Mutational analysis of a minibinder against an actinomycete Rieske subunit

The starting design is a 63-residue minibinder that the modelling cannot place with confidence on its target, the Rieske iron-sulfur subunit of the cytochrome bc1 complex from Actinomycetes.

Target sequence: MTTTRRQVMAVAAAGAAVPLAACGGSTEQVDSSQPVRIPVADVPEGGGLVMDGVVVTQPSAGEYKAFDARCPHQGCTVSEVTTRAIICPCHGSEFDPQSGDMTQGPATEGLDERTVTVEDDDVVVSRE

Starting design: QLYLVYESDRYAIFETIRDGRLYGILYDKRYDEAYEYYEDGGRRVYRPSPEALRLAREALRRR

This is the structural model for those sequences.
């Protein structure tokens, strides 16, 4: 009886979240239409984090900025955040952590800005 | 212990395994500043770190 495979898929597909999550036992349930919620304690001042297709920075105390992590040059994901730059690893493009503006090519445009708000103790980042 | 994994005129990146997970240092040569990072579940968190600065300076001197 092979119907149990459908039941497993139904559990994994609680909605439309069954990409074949090839890497792990956890199906990635990152719904790109939902905001990313990050505890404020997880965003270092003078640094930041990269997760779930977004980059979040705190360039000065209490000031949070967010951008699409996709580099406009060739679609690589930015992966380094410093006080002075967000850095794409593929060809070394750099972007301003405050504005997302391109500061060093080969990218010719900045990162797409995302709306960020602080709710309670969380940084809430729109994906649009 | 720290392994140089990237170097340019401006940056150096060192990595190792620490407590079973990736530990990294991003060193900015232009400003003499360092950031430590850990990778956890597909996220990386970069934090300025005086200890990372000391380690980066030592690692560059020895390479």
């Amino acid at each position: 009886m092979t119907t149990t495979r459908r039941q497993v898929m139904a559990v994994a597909a609680a909605g439309a979240a069954v990409p074949l999550a090839a890497c792990g036992g956890s199906t990635e349930q990152v719904d790109s239409s939902q905001p990313v919620r990050i505890p404020v304690a997880d965003v270092p001042e003078g640094g930041g984090l990269v997760m779930d297709g977004v980059v979040v920075t705190q360039p000065s105390a209490g000031e949070y900025k967010a951008f699409d992590a996709r580099c406009p040059h060739q679609g690589c994901t930015v992966s380094e955040v410093t006080t002075r730059a967000i850095i794409c690893p593929c060809h070394g493009s750099e972007f301003d952590p405050q504005s997302g503006d391109m500061t060093q090519g080969p990218a010719t445009e900045g990162l797409d800005e995302r709306t960020v708000t602080v709710e309670d103790d969380d940084v809430v980042v729109s994906r649009e | 212990q720290l392994y140089l994994v990237y170097e340019s005129d401006r940056y150096a990146i060192f990595e190792t395994i620490r407590d079973g997970r990736l530990y990294g240092i991003l060193y900015d040569k232009r400003y003499d500043e360092a950031y430590e990072y850990y990778e956890d579940g597909g996220r990386r968190v970069y934090r300025p770190s005086p200890e990372a600065l000391r380690l980066a300076r030592e690692a560059l001197r020895r390479r």

All structures and binding outcomes here are computer predictions based on a modelled interface, and none has been measured. Each step mutates the best design so far, called the incumbent, and is compared with it. Residues belong to the binder unless marked as the target's.

Step 1. Y11R replaces a tyrosine in strand 2, whose contacts cannot be assigned without a reliable starting pose. Predicted affinity increases, and the variant becomes the incumbent. The binder now has a defined position, with R11 forming a salt bridge to target E80 and lying against target I87. Arginine suits an acid beside a hydrophobic side chain, although the gain could come either from adding it or from removing the tyrosine.

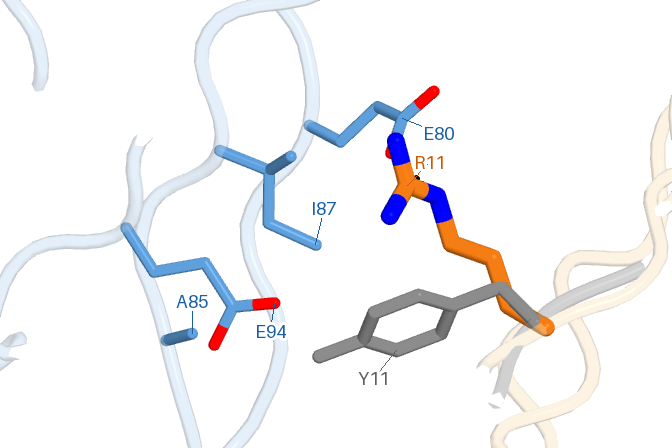
Y11R with target E80, A85, I87 and E94, showing the old side chain in gray, the new one in orange and target residues in blue. Here and below, any dashes link polar atoms that lie close in one sampled model; the text goes by what most predictions agree on, which may be fewer bonds.

Step 2. R11Y+E33G+Y46L alters three strands. R11 pairs with target E80, and E33 in strand 4 with target R84. Y46 in strand 5 rests on target S79, E80 and V81, hydrogen-bonds to the backbone of target S79, and shares a backbone hydrogen bond with target G48. The combination is expected to reduce affinity sharply. No reliable pose remains, and the loss cannot be apportioned between the two salt bridges and the aromatic ring.

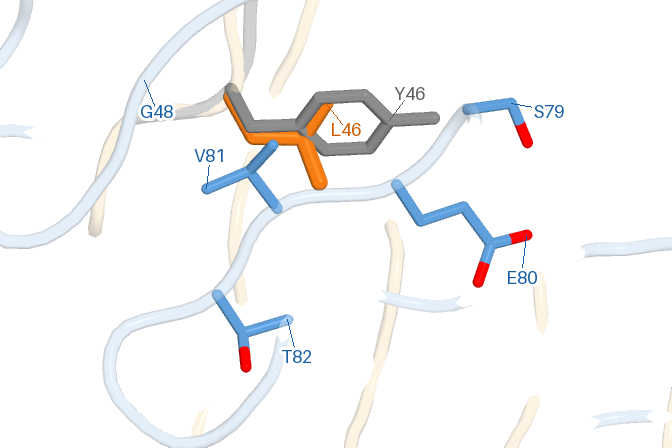
Y46L, laid onto the earlier design's pose, with target G48 and S79 to T82.

Step 3. R30S+Y31M changes a loop in which R30 grazes target E94 and Y31 lies against target R84. Predicted affinity decreases greatly, and the binder can no longer be placed with confidence. An aromatic ring offers arginine a flat face that methionine lacks, which may explain the result, but the loss of charge at position 30 could also contribute.

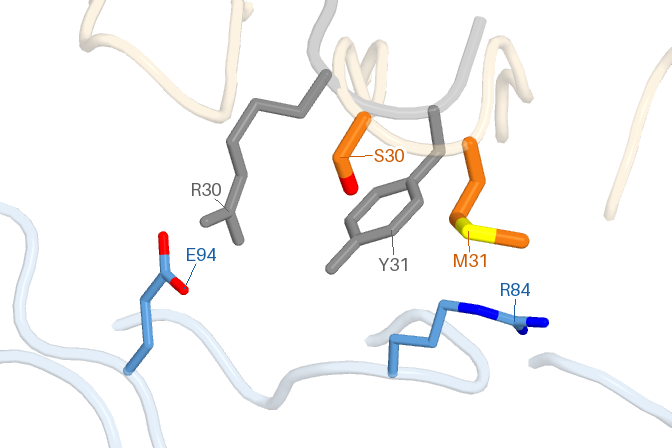
R30S+Y31M with target R84 and E94.

Step 4. Y46E exchanges the strand 5 tyrosine that covers target S79, E80 and V81 for an acid. This single mutation is expected to reduce affinity severely. The variant has no dependable pose. Glutamate probably fails to replace the ring's broad packing surface, and it would bring a negative charge close to target E80.

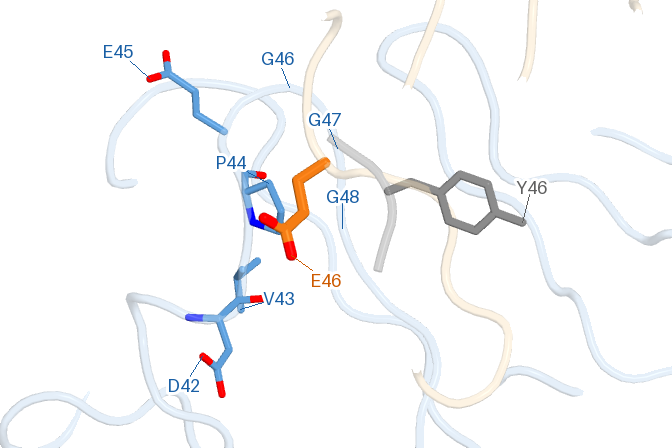
Y46E, laid onto the earlier design's pose, with target D42 to G48.

Step 5. I13V+R47G+P48Q shortens a strand 2 residue in marginal contact with target E80 and replaces two strand 5 residues, R47 against target P44 and P48 against target G46. A large decrease in predicted affinity follows, with no credible placement of the binder. Glycine and glutamine may loosen the end of strand 5 where it meets the target, though this step does not separate the three mutations.

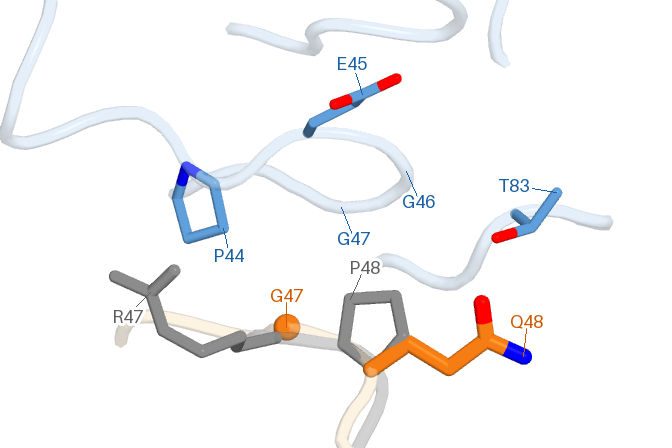
R47G+P48Q with target P44 to G47 and T83.

Step 6. R11M puts an uncharged chain in place of the arginine that contacts target E80 and I87. Predicted affinity is essentially unchanged, and the incumbent keeps R11. M11 makes no salt bridge and only brushes target I87, so the charge pair appears dispensable. The gain in step 1 may owe more to exchanging tyrosine for a flexible side chain.

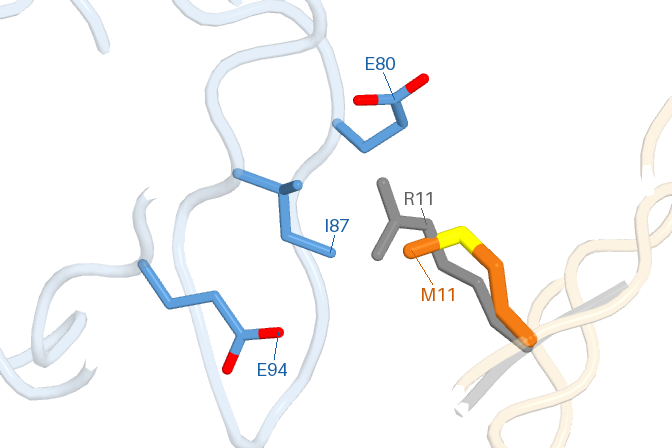
R11M with target E80, I87 and E94.

Step 7. R11Y+R43Y+R47Y converts three arginines to tyrosine. R11 contacts target E80 and I87; in strand 5, R43 forms a salt bridge with target D42 and touches target M51, while R47 meets target P44. The set is expected to reduce affinity greatly, and the pose becomes uncertain. Removing so much positive charge opposite an acidic surface is one plausible cause, and the return of Y11 is another.

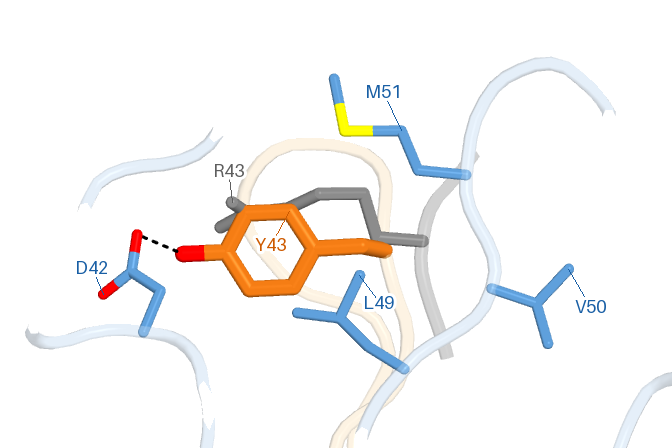
R43Y with target D42, L49, V50 and M51.

Step 8. Y35H+Y46R replaces two interface tyrosines. Y35 in strand 4 sits against target T82 and T83, hydrogen-bonding to the latter's backbone and side chain, and Y46 covers target S79 to V81. Predicted affinity decreases steeply, and no trustworthy pose emerges. Every variant lacking Y46 has fared this way, which suggests that even a charge complementary to target E80 cannot substitute for the ring. The effect of Y35H cannot be read separately.

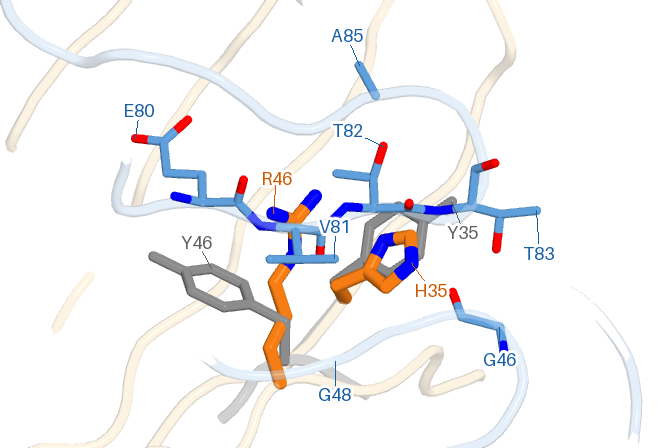
Y35H+Y46R, laid onto the earlier design's pose, with target G46, G48, E80 to T83 and A85.

Step 9. Y35H+R44M pairs the same mutation beside target T82 and T83 with one in strand 5, where R44 shares a backbone hydrogen bond with target V50. The pair is expected to enhance affinity greatly, and both mutations enter the incumbent. H35 keeps the threonine packing and the bond to the backbone of target T83, and also reaches the backbone of target G46. M44 retains the bond to target V50. Nearby, Y46 gains packing against target G48 and V50, while V45 loses contact with target L49. The compact imidazole may fit better between two target segments, and methionine may suit the paired strands, but neither can be credited alone.

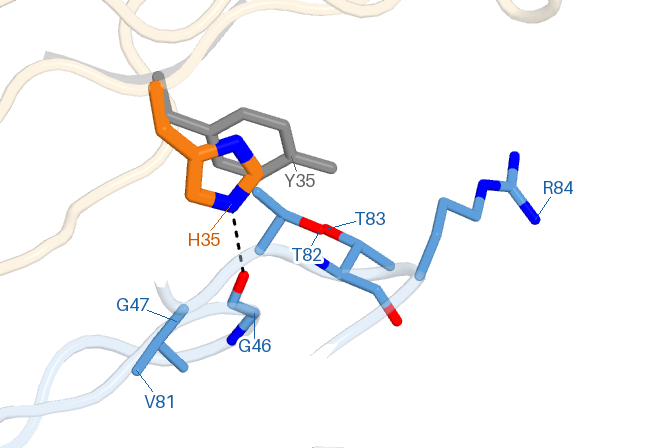
Y35H with target G46, G47 and V81 to R84.

Step 10. R11V+E33W places hydrophobic side chains at the positions that form salt bridges with target E80 and R84. Predicted affinity falls far below the incumbent's, and the binder lacks a settled pose. Since step 6 tolerates an uncharged residue 11, the bulky tryptophan opposite target R84 is a reasonable suspect. Short, branched valine may not behave like methionine, however.

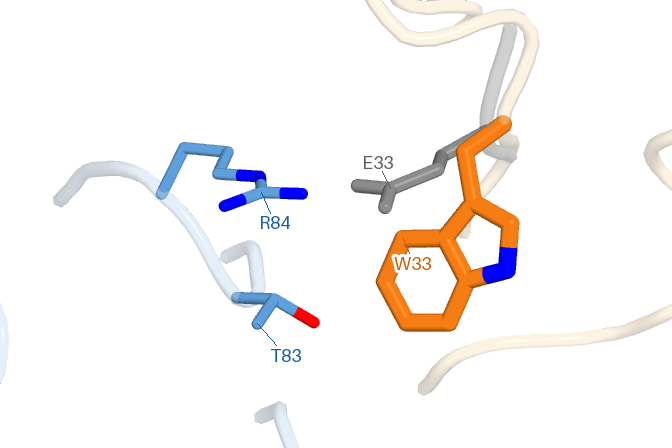
E33W, laid onto the earlier design's pose, with target T83 and R84.

Step 11. R43D+M44Y changes neighbours in strand 5: R43 contacts target D42 and M51, and M44 bonds through its backbone to target V50. These mutations are expected to reduce affinity by a wide margin. Y44 preserves the backbone bond and D43 still touches target M51, but the salt bridge disappears, as does Y46 packing against target G48. Repulsion between D43 and target D42 is a likely cause, with a contribution from Y44 not excluded.

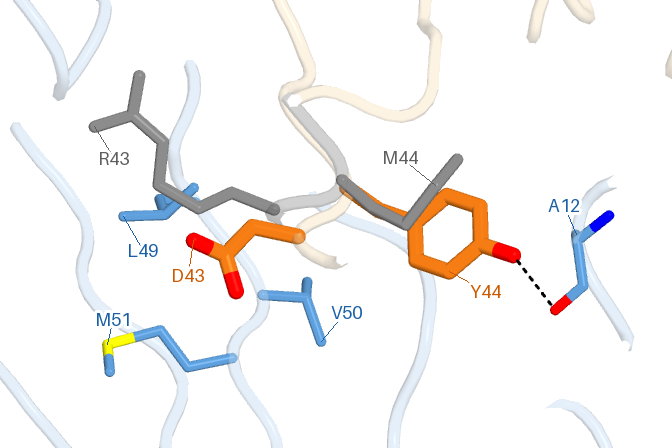
R43D+M44Y, with the old binder laid onto the new pose, beside target A12, L49, V50 and M51.

Step 12. R11Y+H35Y restores two starting tyrosines, replacing R11 at target E80 and I87 and H35 at target G46, T82 and T83. Predicted affinity decreases strongly. Y11 lies against target I87 and hydrogen-bonds to target E94, and Y35 resumes its earlier contacts. The salt bridge to target E80 and the bond to target G46 are lost, along with a hydrogen bond from R10 to target Q104. Either tyrosine could be responsible. This variant differs from the start only by R44M and yet has a defined pose, which hints that M44 helps to seat the binder.

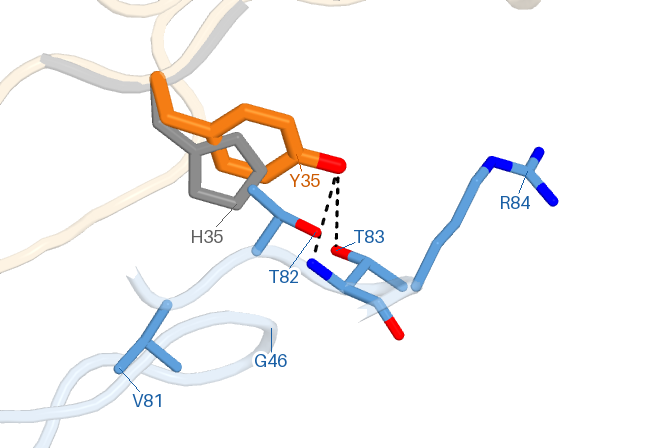
H35Y, with the old binder laid onto the new pose, beside target G46 and V81 to R84.

Step 13. D9S+E39M+D40V removes three acids, one in a loop and two in strand 4, none in persistent contact with the target. Predicted affinity increases, and all three mutations are carried forward. Among the new residues only V40 reaches the target, grazing its D42. Elsewhere, R10 exchanges its bond to target Q104 for one to the backbone of target G92, R30 gains a salt bridge with target E94, and R43 shifts its packing from target D42 to target I38. Y46 loses its packing against target G48. Lower negative charge may ease the approach to an acidic surface, although the individual contributions are unknown.

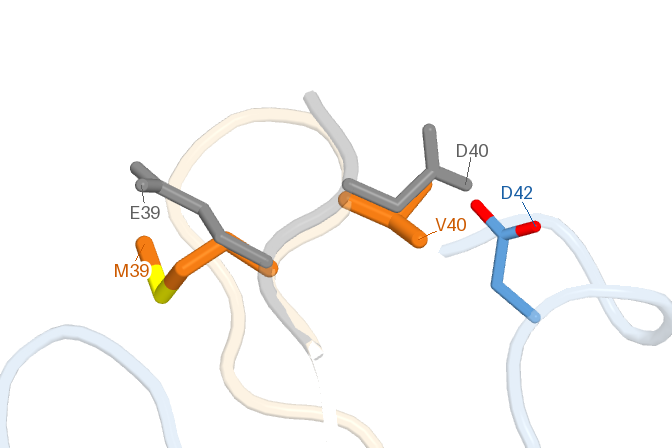
E39M+D40V, with the old binder laid onto the new pose, beside target D42.

Step 14. P48Q, previously part of step 5, replaces the strand 5 proline that now rests on target E45 and G46. On its own it is expected to reduce affinity drastically. The binder loses its defined position, suggesting that the compact ring or the backbone restraint of proline helps hold this end of the strand against the target.

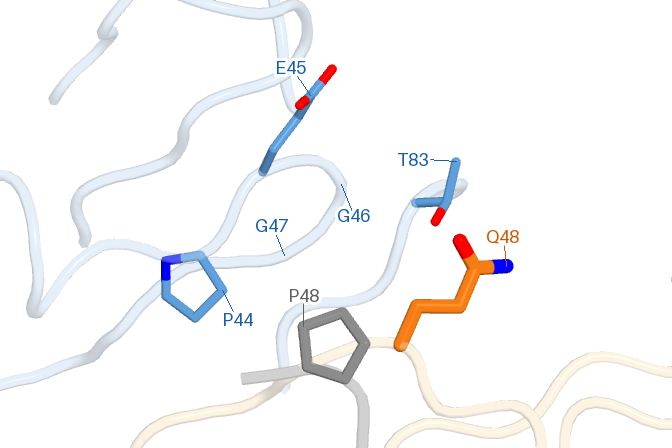
P48Q with target P44 to G47 and T83.

Step 15. L22S+E33D changes a strand 3 leucine with no lasting target contact and shortens the acid paired with target R84. The result is a large decrease in predicted affinity. D33 only skims target R84, S22 stays clear of the interface, and R10 switches from target G92 back to target Q104. Aspartate appears too short to sustain the salt bridge, but losing leucine may also weaken the binder's own fold.

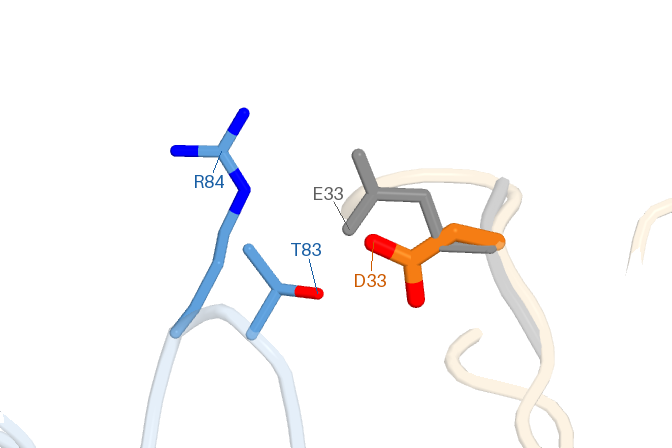
E33D with target T83 and R84.

Step 16. E15P introduces proline into strand 2 at a position that makes no consistent contact with the target. Predicted affinity decreases sharply. P15 makes no such contact either, yet the pose shifts and R10 loses its bond to the backbone of target G92. Direct contacts do not explain the result. Proline lacks a backbone amide hydrogen and probably distorts the sheet that supports the interface.

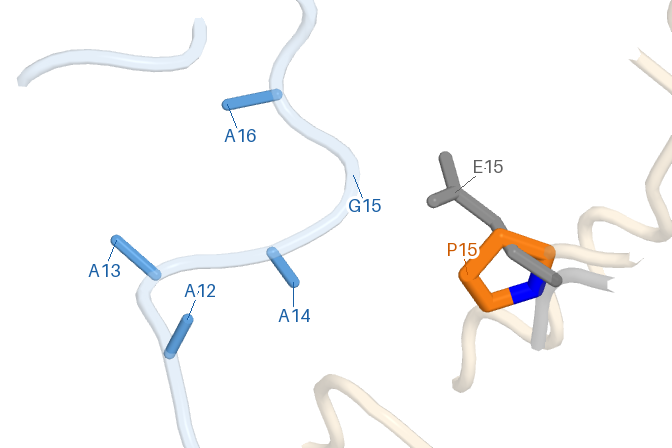
E15P with target A12 to A16.

The best design is the incumbent from step 13, which carries D9S+Y11R+Y35H+E39M+D40V+R44M. Its interface is modelled with confidence, and its predicted affinity is far higher than that of the start.

Final design: QLYLVYESSRRAIFETIRDGRLYGILYDKRYDEAHEYYMVGGRMVYRPSPEALRLAREALRRR

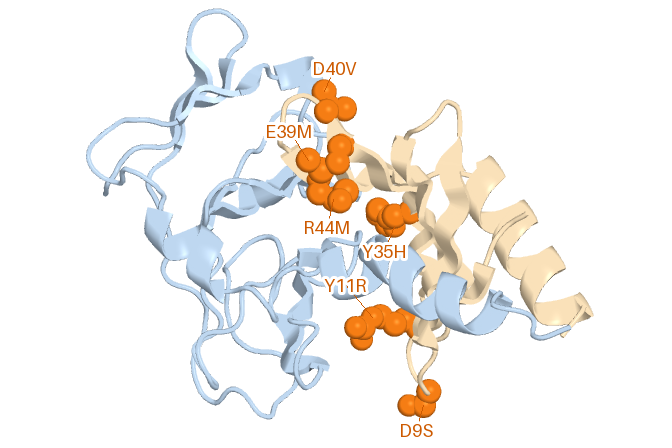
The whole final complex, with the target in pale blue, the binder in pale orange and side chains that differ from the start as orange spheres.

Against this target, the predictions favor a binder whose strand 5 pairs with the target backbone, through residue 44 to target V50 and residue 46 to target G48. The clearest side-chain preferences, each supported by a single mutation, are tyrosine at 46 over target S79 to V81 and proline at 48 against target E45 and G46. V45 and R47 add packing around target P44. Histidine at 35, linking the backbones of target G46 and T83, is favored in combination with methionine at 44.

Around this core, the predictions favor complementary charge and fewer surplus acids, though the evidence comes mostly from combined mutations. The preferred arrangement has arginine at 43 for target D42, arginines at 10 and 30 for target E94, and glutamate at 33 with an aromatic ring at 31 for target R84. Position 11 accepts a long, flexible side chain, either arginine or methionine. The changes to avoid, as modelled, are tyrosine at 11, acids facing target D42 or E80, a shortened or uncharged residue at 33, replacement of Y46 or P48, and proline within strand 2.